Biochemist: What is the target, and what is the starting design?

The target is a dinitrogenase iron-molybdenum cofactor biosynthesis domain-containing protein from Lachnospiraceae, possibly just one domain of it: MSYRIAIGTIDGVEVTEHFGQGKSFQILEIDQQSDEIRLLGSIEVVHSEHCGSGHDENLIQEKIQAFLDWNVIAVIVKQIGPRSERMVTKNGIEVLVFSGKIADGLDKIKKFYKRRIF

The starting binder is a nanobody: QVQLVESGGGLVQAGGSLRLSCAASGSISGITSEGWYRQAPGKQRELVATITSSGRLYYADSVKGRFTISRDNAKNTVYLQMNSLKPEDTAVYYCRHDRNFGGLILDYWGQGTQVTVSS

A model of the two together, with the target as the first chain:
Amino acid sequence: MSYRIAIGTIDGVEVTEHFGQGKSFQILEIDQQSDEIRLLGSIEVVHSEHCGSGHDENLIQEKIQAFLDWNVIAVIVKQIGPRSERMVTKNGIEVLVFSGKIADGLDKIKKFYKRRIF
Amino acid sequence: QVQLVESGGGLVQAGGSLRLSCAASGSISGITSEGWYRQAPGKQRELVATITSSGRLYYADSVKGRFTISRDNAKNTVYLQMNSLKPEDTAVYYCRHDRNFGGLILDYWGQGTQVTVSS
């Protein structure tokens, strides 16, 4: 069995994206037993209207819907506002705020889900 | 259990077309997603195209505009129409179906079908 996570990144090396401003997320699939990782792809959540505020609830919900479409259970971002975080967690998606190399963020996620009873 | 049988692979010249089929049987009522993956020698298996649980279609950038995934629910069959084939599309193609159990995914795989594109 496996689980899927989203990572806010533009370079695939570091966690670079603020959730509110970030458009690009990598989707990773992690085998629960072996910790083997498969990159499924990148998703871009484009603005559906002219960006004027940066706090558009529709944009936040579009990101959440994309994660749900991929069965993502956790997202790793450099930064997230309290409103966005509440909206994400209400949909059953865990949030890890992390700066640095993706590999180090993945180590935290692997440890969390290794001990978790599903 | 779910059994997946791929067909339609083969040898084709660059610029040609192939249509892959994946027939599903067994306990298929709980399947939430269907897709195609490929693996070239010495590479990891990569996603090519998928139909998500919401019915949305996703394609790898390398195949967008050339490949089309579709489903015939009456036949429990998923197709991959591959047009404008290139030598870099040469791989074993695998059908995959998913079940979601509270955020954990149980995946079912076919045995794969070889696609070889000659220049």
């Amino acid at each position: 069995m496996s689980y899927r996570i989203a990572i806010g990144t533009i370079d695939g090396v570091e966690v670079t994206e603020h959730f509110g401003q970030g458009k690009s997320f990598q989707i990773l699939e992690i085998d629960q037993q072996s910790d083997e990782i498969r990159l499924l792809g990148s998703i871009e959540v484009v603005h559906s209207e002219h960006c004027g505020s940066g706090h558009d609830e529709n944009l936040i919900q579009e990101k959440i819907q994309a994660f749900l479409d991929w069965n993502v259970i956790a997202v790793i971002v450099k930064q997230i506002g309290p409103r966005s975080e509440r909206m994400v967690t209400k949909n059953g998606i865990e949030v890890l705020v992390f700066s640095g190399k993706i590999a180090d963020g993945l180590d935290k996620i692997k440890k969390f889900y290794k001990r978790r009873i599903f | 259990q779910v059994q997946l049988v791929e067909s339609g692979g083969g040898l084709v010249q660059a610029g040609g077309s192939l249509r892959l089929s994946c027939a599903a049987s067994g306990s298929i009522s709980g399947i939430t997603s269907e897709g195609w993956y490929r693996q070239a020698p010495g590479k990891q298996r990569e996603l090519v195209a998928t139909i998500t649980s919401s019915g949305r279609l996703y394609y790898a950038d390398s195949v967008k505009g050339r490949f089309t995934i579709s489903r015939d629910n009456a036949k429990n069959t998923v197709y991959l129409q591959m047009n404008s084939l290139k030598p870099e599309d040469t791989a074993v193609y695998y059908c995959r179906h998913d079940r979601n159990f509270g955020g954990l995914i149980l995946d079912y795989w076919g045995q794969g079908t070889q696609v070889t594109v000659s220049s």

Structural biologist: All the structures and binding outcomes here are computed, and none is measured. Numbering runs sequentially along each chain, not by an antibody scheme. The binder's CDR2 lies against the target's helical D69 and W70, and its framework touches target R38, L40 and W70. CDR3 reaches the target's N-terminal residues, including R4, along with E29, Q32, N71 and F118. Each trial edits the running best, and only improvements are carried forward.

Biochemist: Binder S54, in CDR2, hydrogen-bonds to target D69. Does S54D sacrifice binding strength?

Structural biologist: Yes, predicted strength falls sharply, and no reliable pose emerges. A carboxylate in place of the hydroxyl probably repels D69.

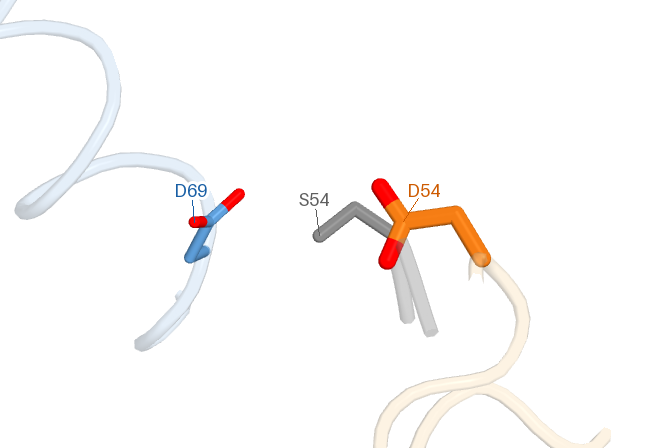
S54D near target D69, with the variant overlaid on the earlier pose, the old side chain gray, the new one orange and the target blue. Only one of the repeated predictions is pictured each time, with dashes for its possible hydrogen bonds; the discussion ignores those that don't recur across predictions.

Biochemist: Binder R56, also in CDR2, forms a salt bridge with D69. How does R56K change affinity?

Structural biologist: It probably leaves it unchanged, by the prediction. Lysine makes the same salt bridge, so either positive side chain seems to serve. R56 stays.

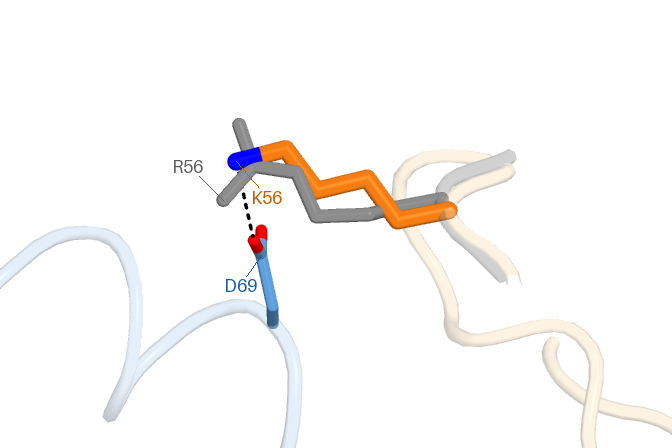
R56K beside target D69.

Biochemist: Binder S33, in CDR1, has no consistent contact with the target. Does the S33Q variant bind less well than the running best?

Structural biologist: No, it is predicted to bind better, and it becomes the running best. Glutamine hydrogen-bonds to target R4, presumably because it reaches where serine cannot. Binder Y58 also picks up target I43, binder I105 shifts from R4 to N71, and binder F101 leaves target M1.

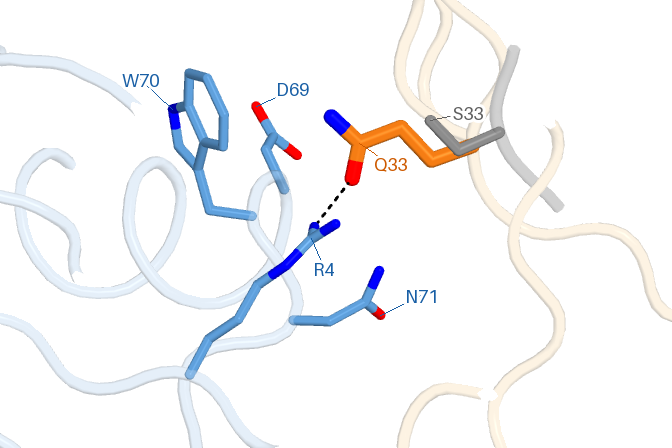
S33Q with target R4, D69, W70 and N71.

Biochemist: Binder L104, in CDR3, nestles against target M1, Y3, Q32 and F118. Is L104P bad news for binding?

Structural biologist: Yes, very bad news in the prediction, which finds no dependable pose. Proline offers less reach and constrains the backbone, perhaps disturbing the hydrogen bond between neighboring I105 and the backbone of target S2.

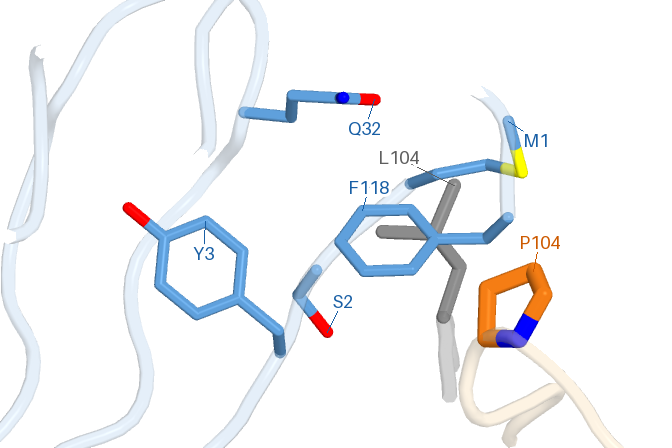
L104P with target M1, S2, Y3, Q32 and F118.

Biochemist: Take the same leucine in the same patch. Is L104V worth pursuing for binding?

Structural biologist: No, it is expected to bind worse. Valine retains M1 and F118 but loses Y3 and Q32, although binder W109 now touches target R38. It looks too short to span the patch.

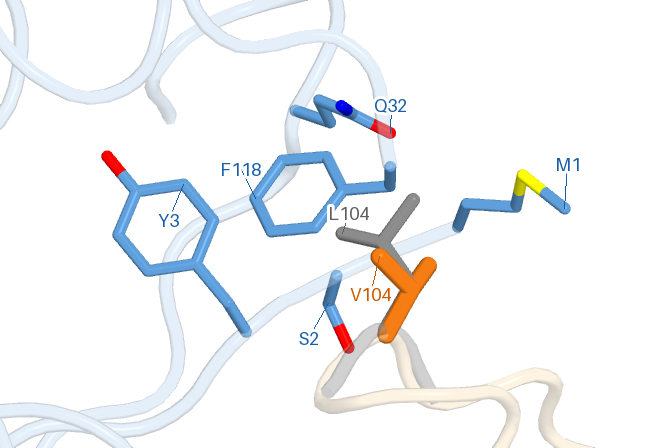
L104V with target M1, S2, Y3, Q32 and F118.

Biochemist: Back to binder R56 and its salt bridge with D69. Would binding be better or worse after R56Y?

Structural biologist: Much worse, according to the model. Tyrosine rests against D69 and W70, but the salt bridge is gone, and binder Y58 loses I43. Since lysine is tolerated, the missing positive charge is a likely cause.

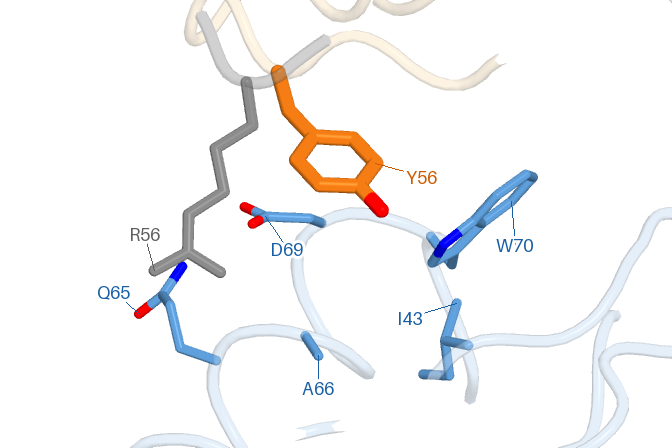
R56Y with target I43, Q65, A66, D69 and W70.

Biochemist: Binder T50, in CDR2, sits against target W70. Does T50E sacrifice binding strength?

Structural biologist: Yes, computed strength drops. Glutamate forms a salt bridge with target R4, but gives up W70, and binder Q33 switches its hydrogen bond from R4 to N71. The new charge pair apparently doesn't repay the contacts it displaces.

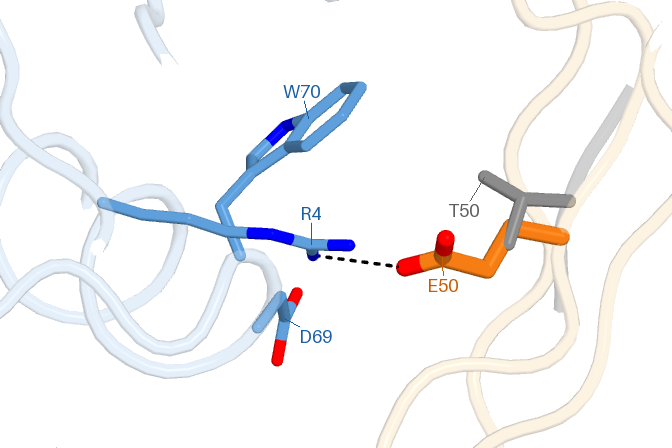
T50E with target R4, D69 and W70.

Biochemist: Binder G102, in CDR3, only grazes target F118. How does G102L change affinity?

Structural biologist: It probably lowers it, the prediction says. Leucine does settle against F118, but binder R45 now lies near target R38, both positive. That repulsion, or the loss of glycine's backbone freedom, may outweigh the added packing.

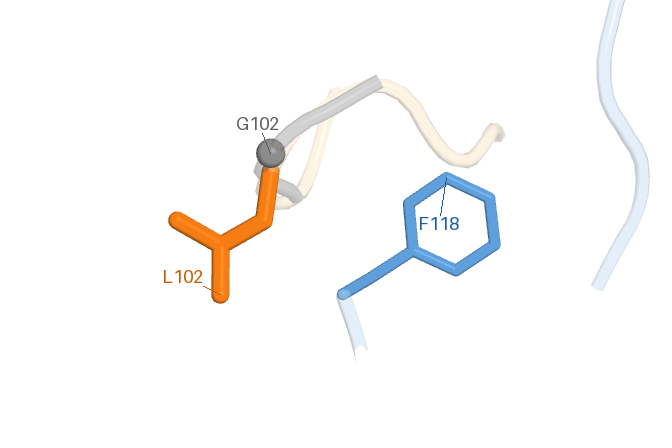
G102L beside target F118.

Biochemist: Now R56N with L104H. Binder R56 pairs with D69, and L104 covers M1, Y3, Q32 and F118. Does this variant bind less well than the running best?

Structural biologist: Yes, less well, as modelled. Asparagine reduces the salt bridge to a hydrogen bond with D69. Histidine keeps M1, Q32 and F118 and hydrogen-bonds to Q32, but loses Y3. Either the lost charge or the more polar ring could be responsible, and this trial can't separate them.

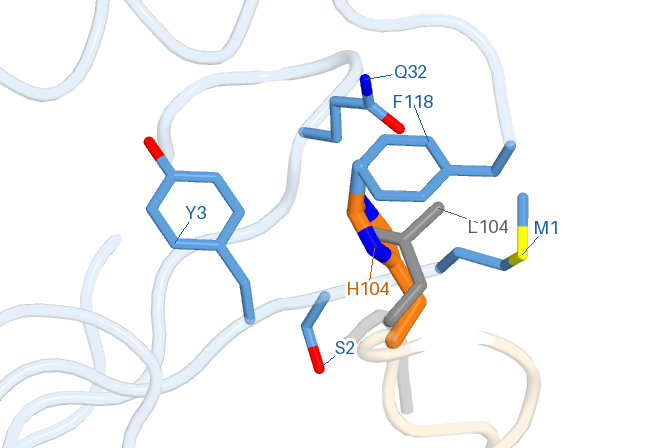
L104H with target M1, S2, Y3, Q32 and F118.

Biochemist: Binder D98, in CDR3, makes a salt bridge with target R4. Is D98P bad news for binding?

Structural biologist: Yes, the predicted loss is large. Proline hardly reaches R4, and binder D107 ends up near target E29, both negative. Removing the arginine's charge partner probably hurts, and proline may reshape the loop too.

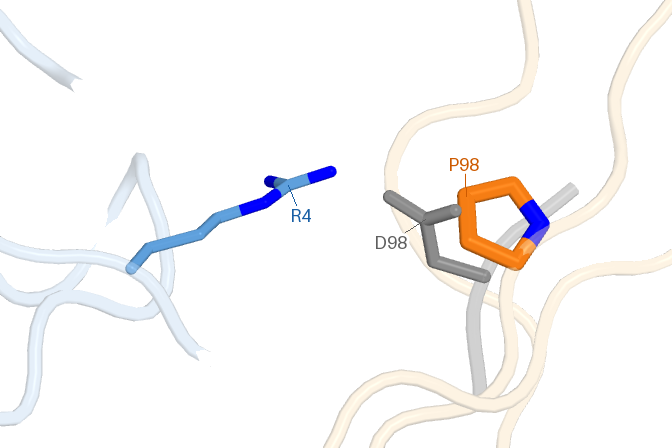
D98P beside target R4.

Biochemist: Next is Y58W with L104F. Binder Y58, in CDR2, touches target I43 and W70, and L104 occupies its usual patch. Is the pair worth pursuing?

Structural biologist: Not for binding, which is predicted to be about unchanged, so neither edit is kept. Tryptophan holds W70 and trades I43 for G41. Phenylalanine keeps the leucine's partners and adds target Y113. Both sites seem to have room for a large aromatic, though a gain at one could mask a loss at the other.

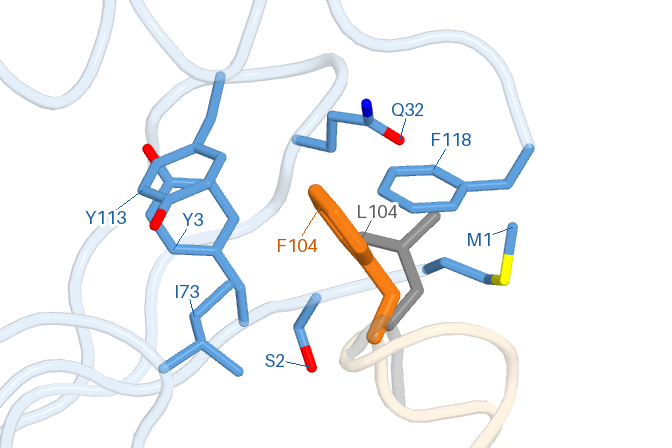
L104F with target M1, S2, Y3, Q32, I73, Y113 and F118.

Biochemist: Binder T52, in CDR2, lies against target D69. Would binding be better or worse after T52E?

Structural biologist: Far worse, apparently, and the prediction settles on no trustworthy pose. As at position 54, an acid next to D69 is probably repelled, and glutamate may also be too long.

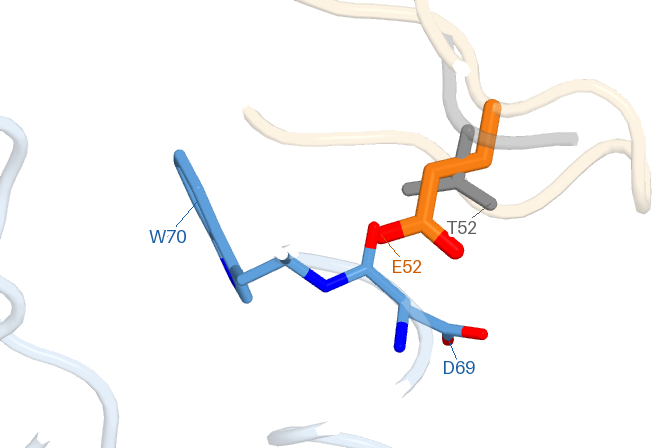
T52E near target D69 and W70, with the variant overlaid on the earlier pose.

Biochemist: Take that threonine against D69 again. Does T52V sacrifice binding strength?

Structural biologist: No, predicted strength improves, and T52V joins S33Q in the running best. Valine touches W70 as well as D69, and binder W109 gains target R38. Replacing the hydroxyl with a methyl keeps the shape and likely suits the tryptophan's nonpolar ring.

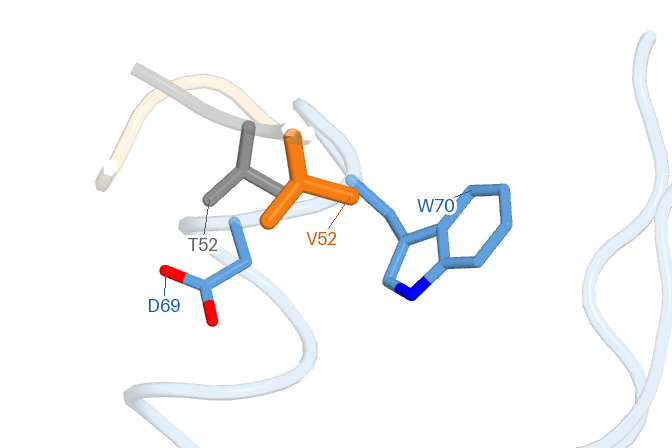
T52V with target D69 and W70.

Biochemist: Binder I105, in CDR3, makes a backbone hydrogen bond with target S2 and leans on N71. How does I105Y change affinity?

Structural biologist: It probably lowers it a great deal, going by the model. Tyrosine keeps both contacts and even hydrogen-bonds to the backbone of N71. Binder D107 does come near target E29, so the ring may push the loop into repulsion, but the contacts don't readily explain so large a loss.

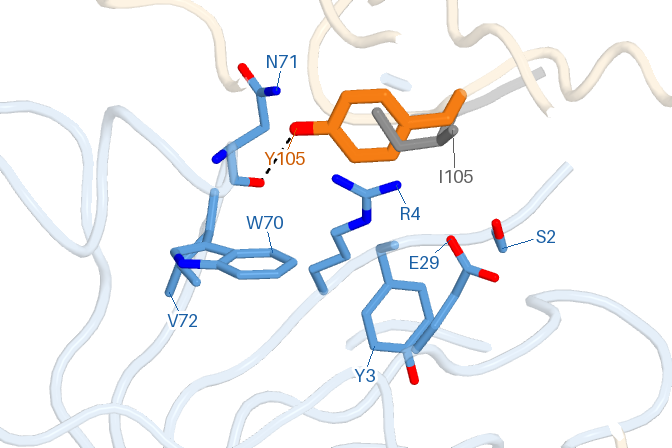
I105Y with target S2, Y3, R4, E29, W70, N71 and V72.

Biochemist: Now R96Y with L104V. Binder R96, in CDR3, forms a salt bridge with target E29 while close to the positive R4 and R38. L104 currently touches M1, Y3 and Q32. Does this variant bind less well than the running best?

Structural biologist: Yes, far less well in the prediction, with no convincing pose. L104V alone is a milder setback on an earlier design, which suggests that losing the E29 salt bridge adds to the damage. R96Y is never tried alone, however.

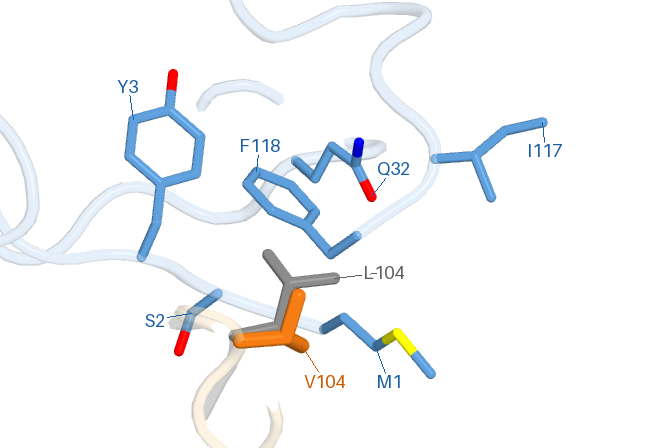
L104V with target M1, S2, Y3, Q32, I117 and F118.

Biochemist: What about S53G with Y58W? Binder S53, in CDR2, hydrogen-bonds to the backbone of D69 through both its backbone and its side chain, and Y58 rests on W70. Is the pair bad news for binding?

Structural biologist: No, it's predicted to be good news, and both edits enter the running best. Glycine keeps the backbone bond to D69. Tryptophan covers target G41 and W70 and hydrogen-bonds to the backbone of S42. Binder S54 adds a backbone bond to D69, and R56 gains a salt bridge with target E62, while W109 leaves R38. Glycine may let CDR2 settle while the larger ring reaches the strand, but neither edit can be credited alone.

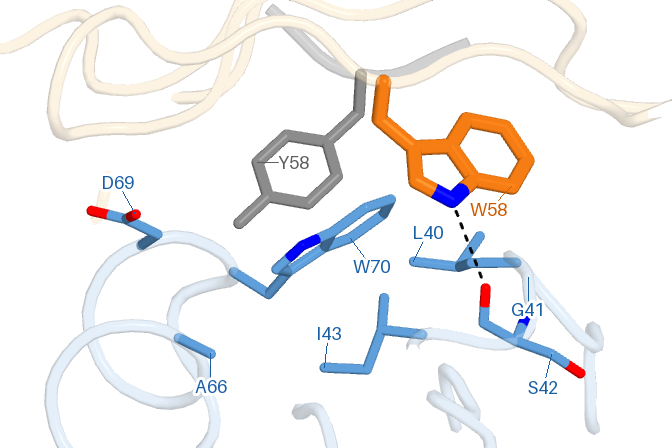
Y58W with target L40, G41, S42, I43, A66, D69 and W70.

Biochemist: Then Q33A with V52T. Binder Q33 hydrogen-bonds to R4, and V52 touches D69 and W70. Is that variant worth pursuing for binding?

Structural biologist: No, it is expected to bind much worse. Alanine scarcely reaches R4. Threonine still touches D69 and W70, but binder G53 and S54 lose their backbone bonds to D69, and binder L47 loses W70. Both edits remove an earlier gain, so both may contribute.

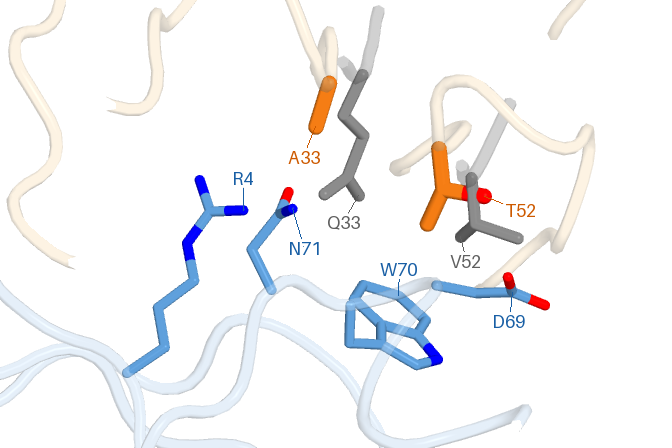
V52T and Q33A with target R4, D69, W70 and N71.

Biochemist: Which design comes out best overall?

Structural biologist: The one carrying S33Q, T52V, S53G and Y58W. It is predicted to bind far better than the start, with a confidently modelled interface.

Its sequence is: QVQLVESGGGLVQAGGSLRLSCAASGSISGITQEGWYRQAPGKQRELVATIVGSGRLWYADSVKGRFTISRDNAKNTVYLQMNSLKPEDTAVYYCRHDRNFGGLILDYWGQGTQVTVSS

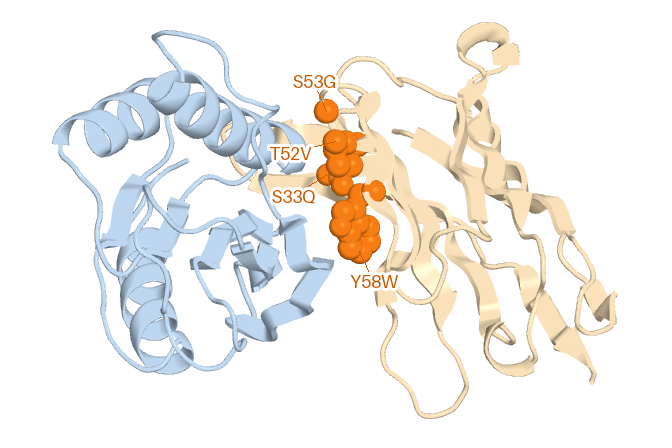
The final complex, with the target pale blue, the binder pale orange and the side chains that differ from the start as orange spheres.

Biochemist: So what does this target want from a binder?

Structural biologist: Around target D69 and W70, the predictions favor a small nonpolar side chain at binder 52, a hydrogen-bond donor at 54 and a positive residue at 56, able to pair with D69 or E62. Binder L47 and T50 help enclose W70, and glycine at 53 with tryptophan at 58 is favored as a pair.

At target R4, they favor a long polar side chain at binder 33 and aspartate at 98, with R96 meeting target E29 nearby. The patch of M1, Y3, Q32 and F118 suits leucine at binder 104, or possibly phenylalanine, while isoleucine at 105 holds the backbone of S2.

They disfavor acids at binder 50, 52 and 54, an uncharged residue at 56, proline at 98 or 104, and a shorter side chain at 104. Extra bulk at 102 or 105 also fares poorly, even though it makes new contacts.